The target was a DUF535 family protein from Gammaproteobacteria.

Target sequence: MRNFRYRFFLRTLFVYPDATFRYLRALCELENLEQLLEASPVLPAKLHRPYLYRSNTVRQRAQAVLEHYQFVRTQPEPVRRYLQVYRETPLVTTEGRGGEQISVTCTPCGFDREGELMLVLYCDGTPVIRISFSFIRWRGNFTLFIGGLQGPREDGADIIRHATRVCHGLFPRRVLCEAVAALAEVCQLYTITAVSEEQHVLRHDP

Starting binder sequence: MSKEEMMKRYYILLYFLKKFMKKNGASKEQIEFVIKLIAKMMLKVSGIDVEEFIKFIRDNYDNDNDDDYKELIKILLKD

Predicted structure:
Amino acid sequence: MRNFRYRFFLRTLFVYPDATFRYLRALCELENLEQLLEASPVLPAKLHRPYLYRSNTVRQRAQAVLEHYQFVRTQPEPVRRYLQVYRETPLVTTEGRGGEQISVTCTPCGFDREGELMLVLYCDGTPVIRISFSFIRWRGNFTLFIGGLQGPREDGADIIRHATRVCHGLFPRRVLCEAVAALAEVCQLYTITAVSEEQHVLRHDP
Amino acid sequence: MSKEEMMKRYYILLYFLKKFMKKNGASKEQIEFVIKLIAKMMLKVSGIDVEEFIKFIRDNYDNDNDDDYKELIKILLKD
């Protein structure tokens, strides 16, 4: 099966060669480059499609990717260790209403256009909901920018219903959003930003 | 950053970029063109000679059991 990411990378390289080369050189300055590229092989090819929000430029995409890693590097321990992950890593584990194991993990984001990190809520080992995000400057200040929210694929209604019961009636989305808010607070961020309805509508307008 | 560390990071980037392209169905000719283009530009801007870079890779990353390593070296040796 052909992968459109490679084709779009090639086009971006020829249309925006200077921006692409600067981005690739900047990637080479990141910490733990080998582990990072092994975990996120798409990184060299991230400029070819809109990233985090619609209607951004190649320069804005490059800045958004690089700002995230620069922000994480500046965080003190142990916060930095929780954010510099190269594989899925537990953040917290607790018990649900019936003694079920509930966990939140942090992992390199599995959705290329939605950010660099992803929190995943698990109920007894079953992934229930995922929130993808990055740390970027937004109107001059760093924010936790939520790029996406993903539920279960099939049989999702049953998974969500069970997880809600396990979480004492709280919707899994709300539980994971509270974890995201706690993460932002630990990083001393005053805002959490997400795609607006207007940006969503513009994404569908040609 | 030292020249040696810079060459290490460039090798790592090129190695994984090549693996990504190969995994995603790029042709041999497409891989050769893209990897050579990126390598030449990065080395030129950094003042690193291609032959110096190839020697560095051979001295530090030679692995006869790694097909992606062997393929990358062959690409960089072509004009």
């Amino acid at each position: 099966m052909r992968n459109f990411r490679y084709r779009f990378f090639l086009r971006t390289l020829f249309v925006y060669p200077d921006a692409t080369f600067r981005y690739l050189r900047a990637l080479c300055e990141l910490e733990n480059l080998e582990q990072l590229l092994e975990a996120s092989p798409v990184l060299p090819a991230k400029l070819h499609r809109p990233y985090l929000y619609r209607s951004n430029t190649v320069r804005q995409r490059a800045q958004a990717v690089l700002e995230h890693y620069q922000f994480v590097r500046t965080q003190p321990e142990p916060v930095r260790r929780y954010l510099q992950v190269y594989r899925e890593t537990p953040l917290v584990t607790t018990e649900g209403r019936g003694g079920e194991q509930i966990s939140v993990t942090c992992t390199p984001c599995g959705f290329d256009r939605e950010g660099e990190l992803m929190l995943v809520l698990y109920c007894d080992g079953t992934p229930v909901i995922r929130i993808s995000f990055s740390f970027i400057r937004w109107r001059g200040n760093f924010t936790l920018f939520i790029g996406g929210l993903q539920g279960p694929r099939e049989d999702g209604a049953d998974i969500i219903r069970h997880a809600t019961r396990v979480c004492h009636g709280l919707f899994p989305r709300r539980v994971l959003c509270e974890a995201v808010a706690a993460l932002a607070e630990v990083c001393q961020l005053y805002t959490i930003t997400a795609v607006s309805e207007e940006q969503h509508v513009l994404r569908h307008d040609p | 950053m030292s020249k040696e560390e810079m060459m290490k990071r460039y090798y790592i980037l090129l190695y994984f970029l090549k693996k990504f392209m190969k995994k995603n169905g790029a042709s041999k000719e497409q891989i050769e063109f893209v990897i050579k283009l990126i390598a030449k530009m990065m080395l030129k801007v950094s003042g690193i000679d291609v032959e110096e870079f190839i020697k560095f890779i051979r001295d530090n990353y030679d692995n006869d059991n790694d097909d992606d390593y062997k393929e990358l070296i062959k690409i960089l040796l072509k004009d």

Nothing here was measured: all structures and all effects on binding are computed predictions.

## Candidate 1: position 16

Changing the binder's phenylalanine 16 to tryptophan gave a predicted loss in binding relative to the baseline, initially the starting design. Phe16, in the first helix, had packed against target Leu37 and Glu38. The variant could not be placed reliably, but the larger double ring may have fitted this patch poorly.

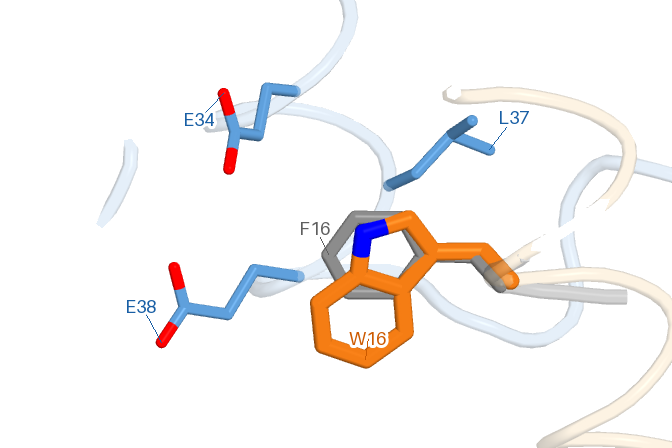
Phenylalanine 16 to tryptophan beside target Glu34, Leu37 and Glu38, with the old side chain gray, the new one orange and target residues blue. Dashes in these pictures mark polar contacts in a single prediction; some don't hold up in repeat predictions, and the text doesn't count them.

## Candidate 2: positions 16 and 20

Phenylalanine 16 to histidine, with phenylalanine 20 to tyrosine, was predicted to weaken binding greatly. The original rings had covered target Leu37 and Glu38, and Val42 and Ala45, respectively. No dependable pose emerged. Both replacements were more polar, which may have hurt hydrophobic packing, though their effects could not be separated.

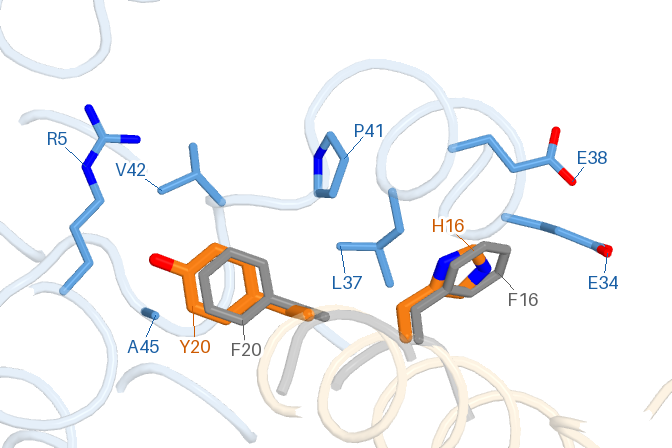
Phenylalanine 16 to histidine and phenylalanine 20 to tyrosine near target Leu37, Glu38, Val42 and Ala45.

## Candidate 3: position 45

On its own, valine 45 to isoleucine appeared to strongly disfavor predicted binding. Val45, in the binder's second helix, had rested against target Arg25. The variant's placement was uncertain, so crowding by the extra carbon was only a possibility.

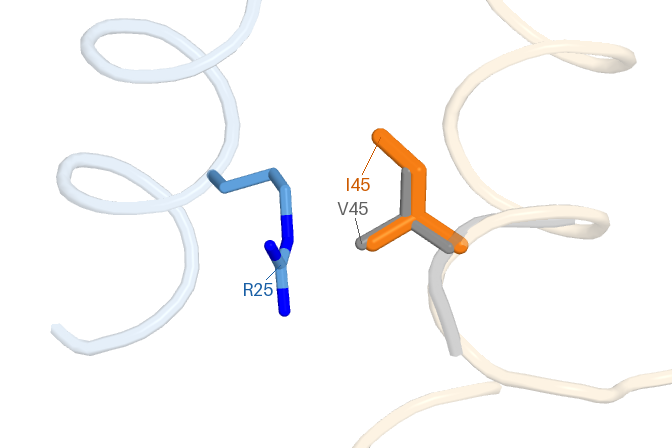
Valine 45 to isoleucine, overlaid on the baseline pose beside target Arg25.

## Candidate 4: position 10

With tyrosine 10 changed to tryptophan, predicted affinity worsened. The binder's Tyr10 had packed against target Cys28 from the first helix. Tryptophan adds bulk and removes the hydroxyl, but without a trustworthy pose the cause remained open.

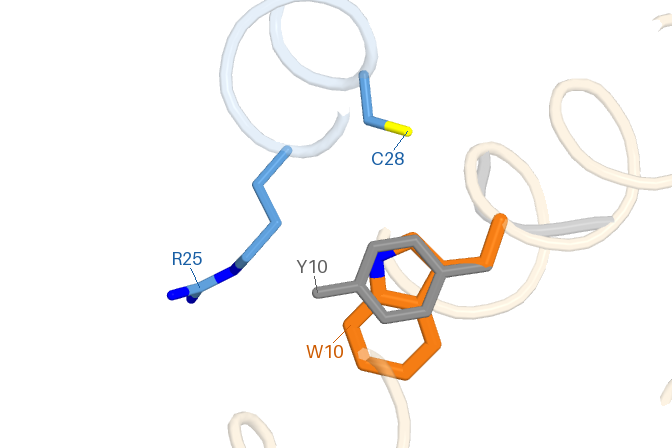
Tyrosine 10 to tryptophan, overlaid on the baseline pose near target Arg25 and Cys28.

## Candidate 5: position 38

Once isoleucine 38 was changed to valine, the design became a weaker binder in the prediction. Ile38 had reached from the second helix to target Phe21 and Leu24. The new arrangement was unresolved, but a shorter side chain plausibly left this hydrophobic patch underfilled.

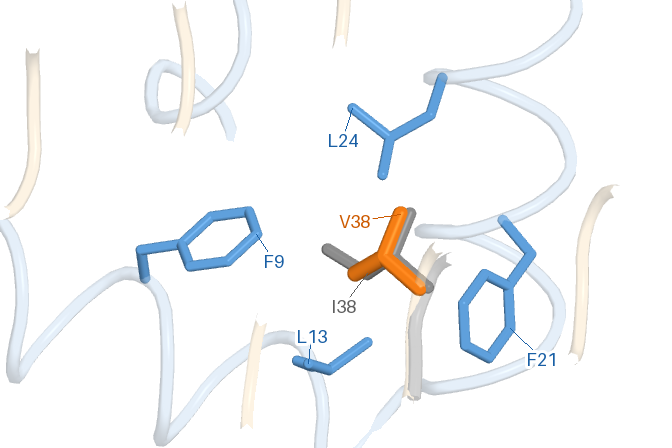
Isoleucine 38 to valine near target Phe21 and Leu24.

## Candidate 6: positions 1 and 46

Methionine 1 to arginine, with serine 46 to tryptophan, produced a large loss in computed binding. The binder's terminal Met1 had lain against target Glu29, while Ser46 in the second helix had no stable contact. Arginine could in principle pair with the glutamate, but no reliable pose was found, and neither substitution could be blamed alone.

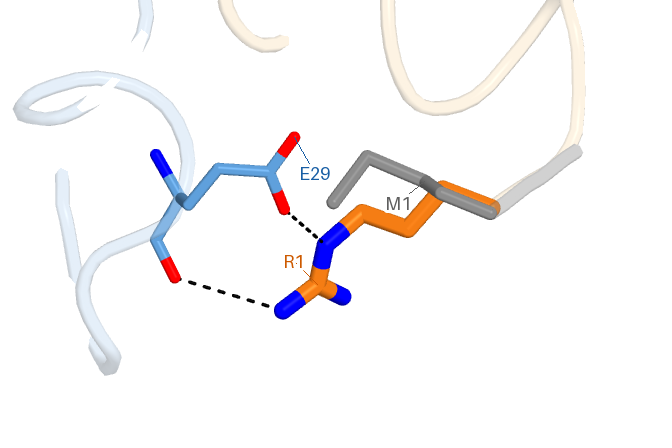
Methionine 1 to arginine beside target Glu29.

## Candidate 7: position 38

Isoleucine 38 to proline was expected to weaken binding sharply. The model could not settle on a placement. Like valine, proline offers less reach toward target Phe21 and Leu24. It also lacks the backbone NH needed for helical hydrogen bonding, so it may have distorted the binder's second helix.

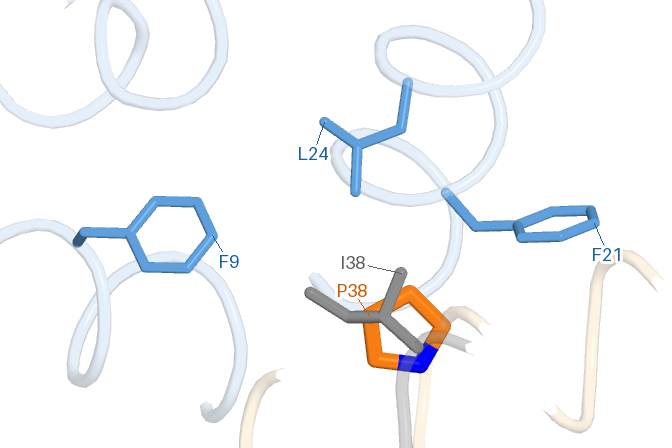
Isoleucine 38 to proline near target Phe9, Phe21 and Leu24.

## Candidate 8: position 41

Taken alone, methionine 41 to phenylalanine appeared roughly neutral for predicted binding. Both side chains packed against target Phe21 from the second helix, suggesting that a flexible chain or a ring could supply the hydrophobic surface. The starting design remained the baseline.

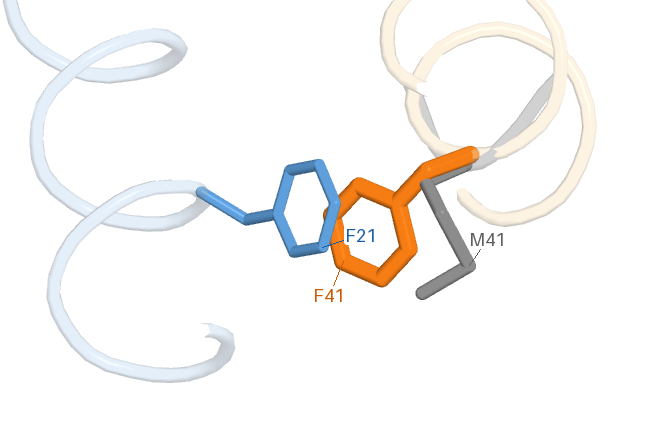
Methionine 41 to phenylalanine beside target Phe21.

## Candidate 9: position 37

With leucine 37 changed to alanine, predicted affinity improved greatly. The binder's Leu37 had packed against target Phe21, whereas Ala37 made no lasting contact. Farther along the second helix, Met42 gained contact with target Leu24. Removing bulk may have let the helix seat better, outweighing the lost contact. This candidate became the baseline.

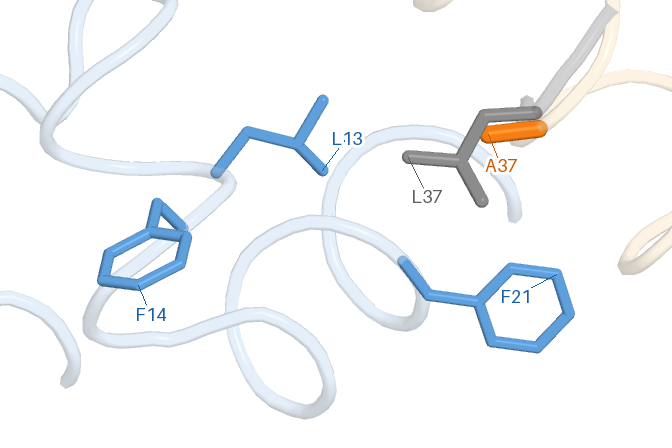
Leucine 37 to alanine near target Leu13, Phe14 and Phe21.

## Candidate 10: positions 34 and 42

After valine 34 to leucine and methionine 42 to tyrosine, the design was modelled as a much weaker binder. In the second helix, Val34 had fitted against target Phe9, Leu10 and Leu13, and Met42 against target Phe21, Leu24 and Arg25. Either enlargement could have crowded this face, but no credible pose was available to show it.

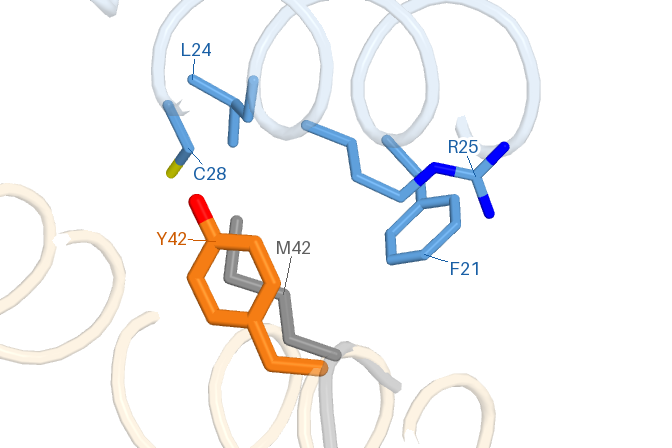
Methionine 42 to tyrosine, overlaid on the baseline pose near target Phe21, Leu24, Arg25 and Cys28.

## Candidate 11: position 1

Methionine 1 to asparagine gave a predicted loss in binding against the baseline. Asn1 did not keep methionine's packing against target Glu29, and the binder's Val34 lost contact with target Leu10. Methionine's long, uncharged side chain may have suited this terminal contact.

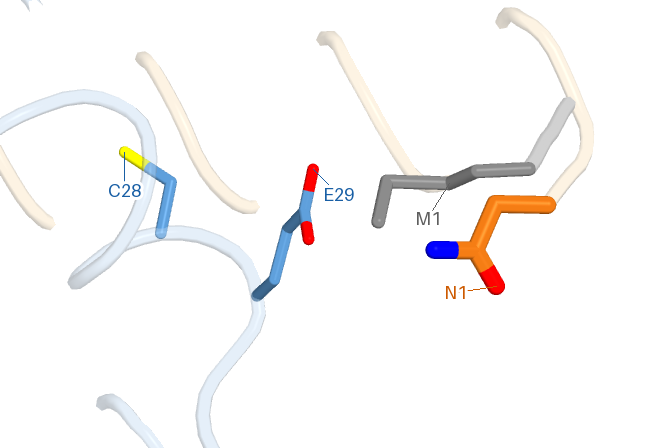
Methionine 1 to asparagine near target Cys28 and Glu29.

## Candidate 12: positions 24 and 26

Asparagine 24 to aspartate, with alanine 26 to lysine, was predicted to weaken binding substantially. At the end of the first helix, Asn24 had packed against target Arg5, while Asp24 only grazed target Tyr6. Lys26 in the loop retained alanine's contact with that tyrosine, and the binder's Leu17 gained target Pro44. The new charges formed no salt bridges to the target, so one or both may have lost hydration without compensation.

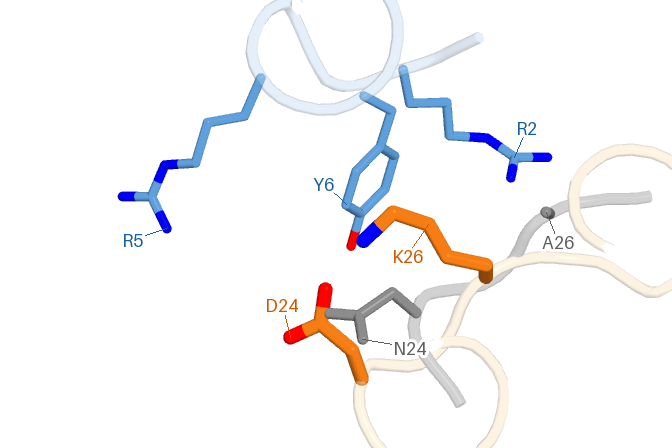
Asparagine 24 to aspartate and alanine 26 to lysine near target Arg2, Arg5 and Tyr6.

## Candidate 13: position 25

By itself, glycine 25 to valine appeared to disfavor binding in the model. Gly25, in the loop following the first helix, had brushed target Tyr6, while Val25 had no steady contact. So small a change explained little, but the turn may have needed backbone angles that branched valine adopts poorly.

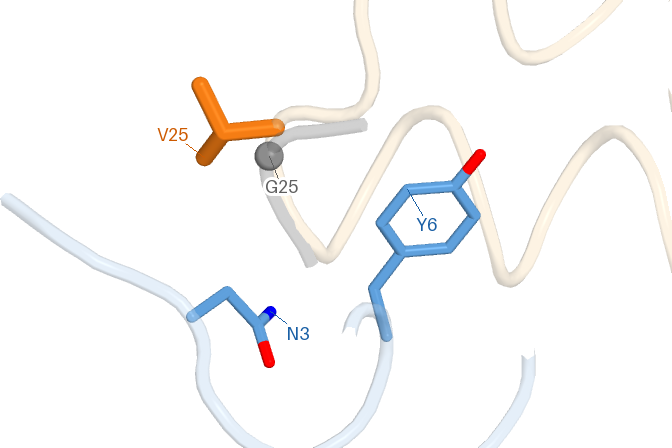
Glycine 25 to valine near target Asn3 and Tyr6.

## Candidate 14: positions 16 and 20

With phenylalanine 16 to tyrosine and phenylalanine 20 to tryptophan, predicted affinity improved. Tyr16 kept the packing against target Glu34, Leu37 and Glu38, a partly acidic patch that may suit a ring bearing a hydroxyl. Trp20 retained target Arg5, Pro41, Val42 and Ala45 and added Tyr6 and Phe9. The binder's Asn24 gained a hydrogen bond and packing with target Asn3, while Val34 lost target Leu10.

Tryptophan's broader coverage was a plausible contributor, although neither substitution was tested alone. Both joined Ala37 in the new baseline.

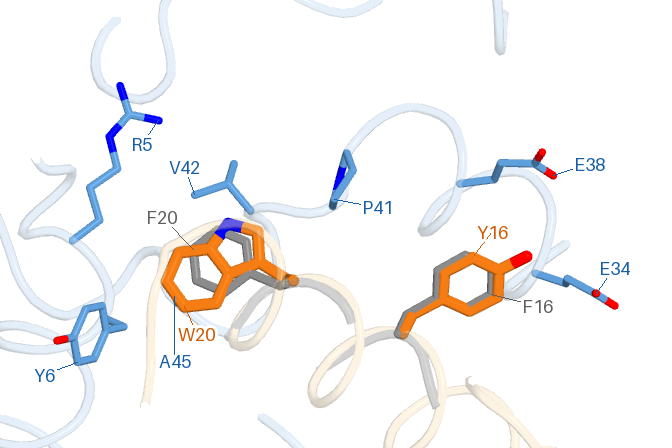
Phenylalanine 16 to tyrosine and phenylalanine 20 to tryptophan among target Arg5, Tyr6, Glu34, Glu38, Pro41, Val42 and Ala45.

## Candidate 15: position 79

Once aspartate 79 was changed to asparagine, predicted binding was neither appreciably tighter nor weaker. Neither residue engaged the target from the binder's C-terminus. Elsewhere, target Phe21 exchanged contact with the binder's Ile38 for Met42 and Val45, and Gly25 lost a backbone hydrogen bond to target Tyr6. The substitution was not kept.

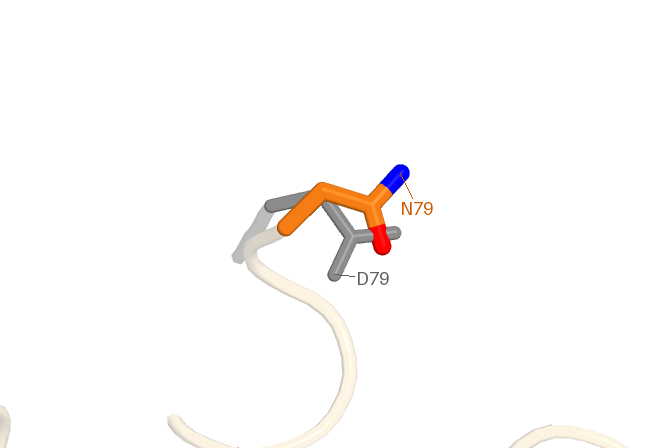
Aspartate 79 to asparagine, with no target residue close enough to draw.

## Candidate 16: positions 13 and 19

Leucine 13 to phenylalanine, with lysine 19 to arginine, resulted in a loss of computed binding. In the first helix, Phe13 kept leucine's contacts with target Leu24, Cys28 and Pro44 and added Leu27. Arg19 formed a salt bridge with target Glu38, where lysine had made no steady contact. Other packing was gained too, though the binder's Val34 lost target Leu13. These mostly added contacts did not explain the decline.

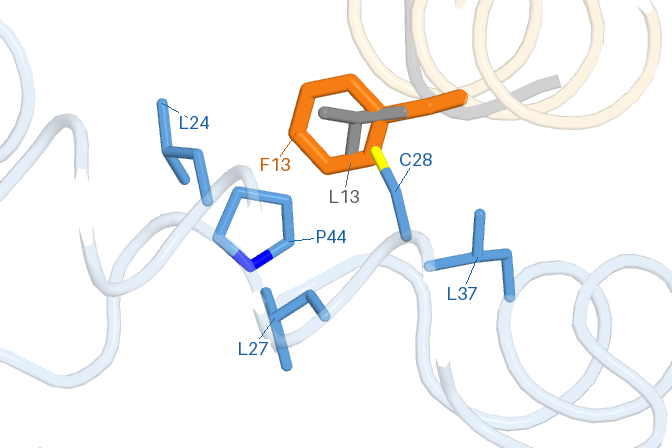
Leucine 13 to phenylalanine among target Leu24, Leu27, Cys28, Leu37 and Pro44.

## Candidate 17: positions 17 and 37

Leucine 17 to phenylalanine, with alanine 37 to threonine, was predicted to weaken binding. Phe17, in the first helix, kept target Phe9 and added Pro44 and Ala45. Thr37 skimmed target Leu13, whereas alanine had skimmed Phe21. The binder's Phe33 gained target Leu10, but Leu13 lost target Leu24, Trp20 lost target Phe9, and Asn24 lost its hydrogen bond to target Asn3. Extra bulk at either site may have displaced these neighbors.

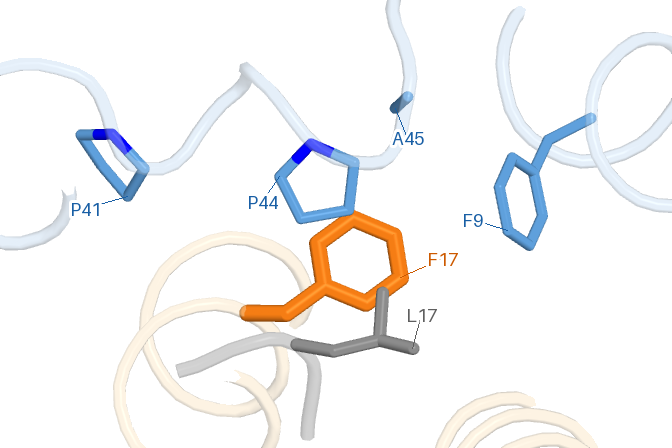
Leucine 17 to phenylalanine near target Phe9, Pro41, Pro44 and Ala45.

## The final design

Candidate 14 was the best overall, carrying leucine 37 to alanine, phenylalanine 16 to tyrosine and phenylalanine 20 to tryptophan. Its predicted binding was far better than the starting design's, and its interface was modelled with confidence.

Final binder sequence: MSKEEMMKRYYILLYYLKKWMKKNGASKEQIEFVIKAIAKMMLKVSGIDVEEFIKFIRDNYDNDNDDDYKELIKILLKD

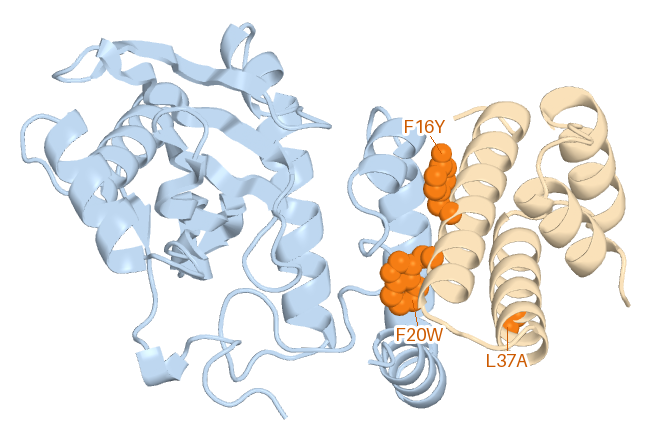
The final complex, with the target pale blue, the binder pale orange and side chains changed from the start as orange spheres.

## What the predictions favored

The predictions favored a closely fitted, largely hydrophobic face on two binder helices. On the first, Tyr16 and Trp20 worked as a pair, with tyrosine against target Glu34, Leu37 and Glu38 and tryptophan spanning target Tyr6, Phe9 and the Pro41 to Ala45 loop. Leu13, Leu17 and Tyr10 supplied further packing, and Met1 covered target Glu29. The polar anchors were Arg9, hydrogen bonded to the target backbone from Cys28 to Leu30, and Asn24, bonded to target Asn3, followed by a flexible Gly25.

On the second helix, the predictions favored small alanine at 37, Val34 against target Phe9 and Leu13, Ile38 against target Phe21 and Leu24, and Met42 and Val45 against target Arg25. Position 41 accepted methionine or phenylalanine.

The substitutions to avoid, by prediction, were tryptophan at 10 or 16, valine at 25, valine or proline at 38, isoleucine at 45 and asparagine at 1. Added charges at 24 and 26, and extra bulk at 13, 17, 34 or 42, were disfavored only as parts of paired substitutions, so those warnings were less certain.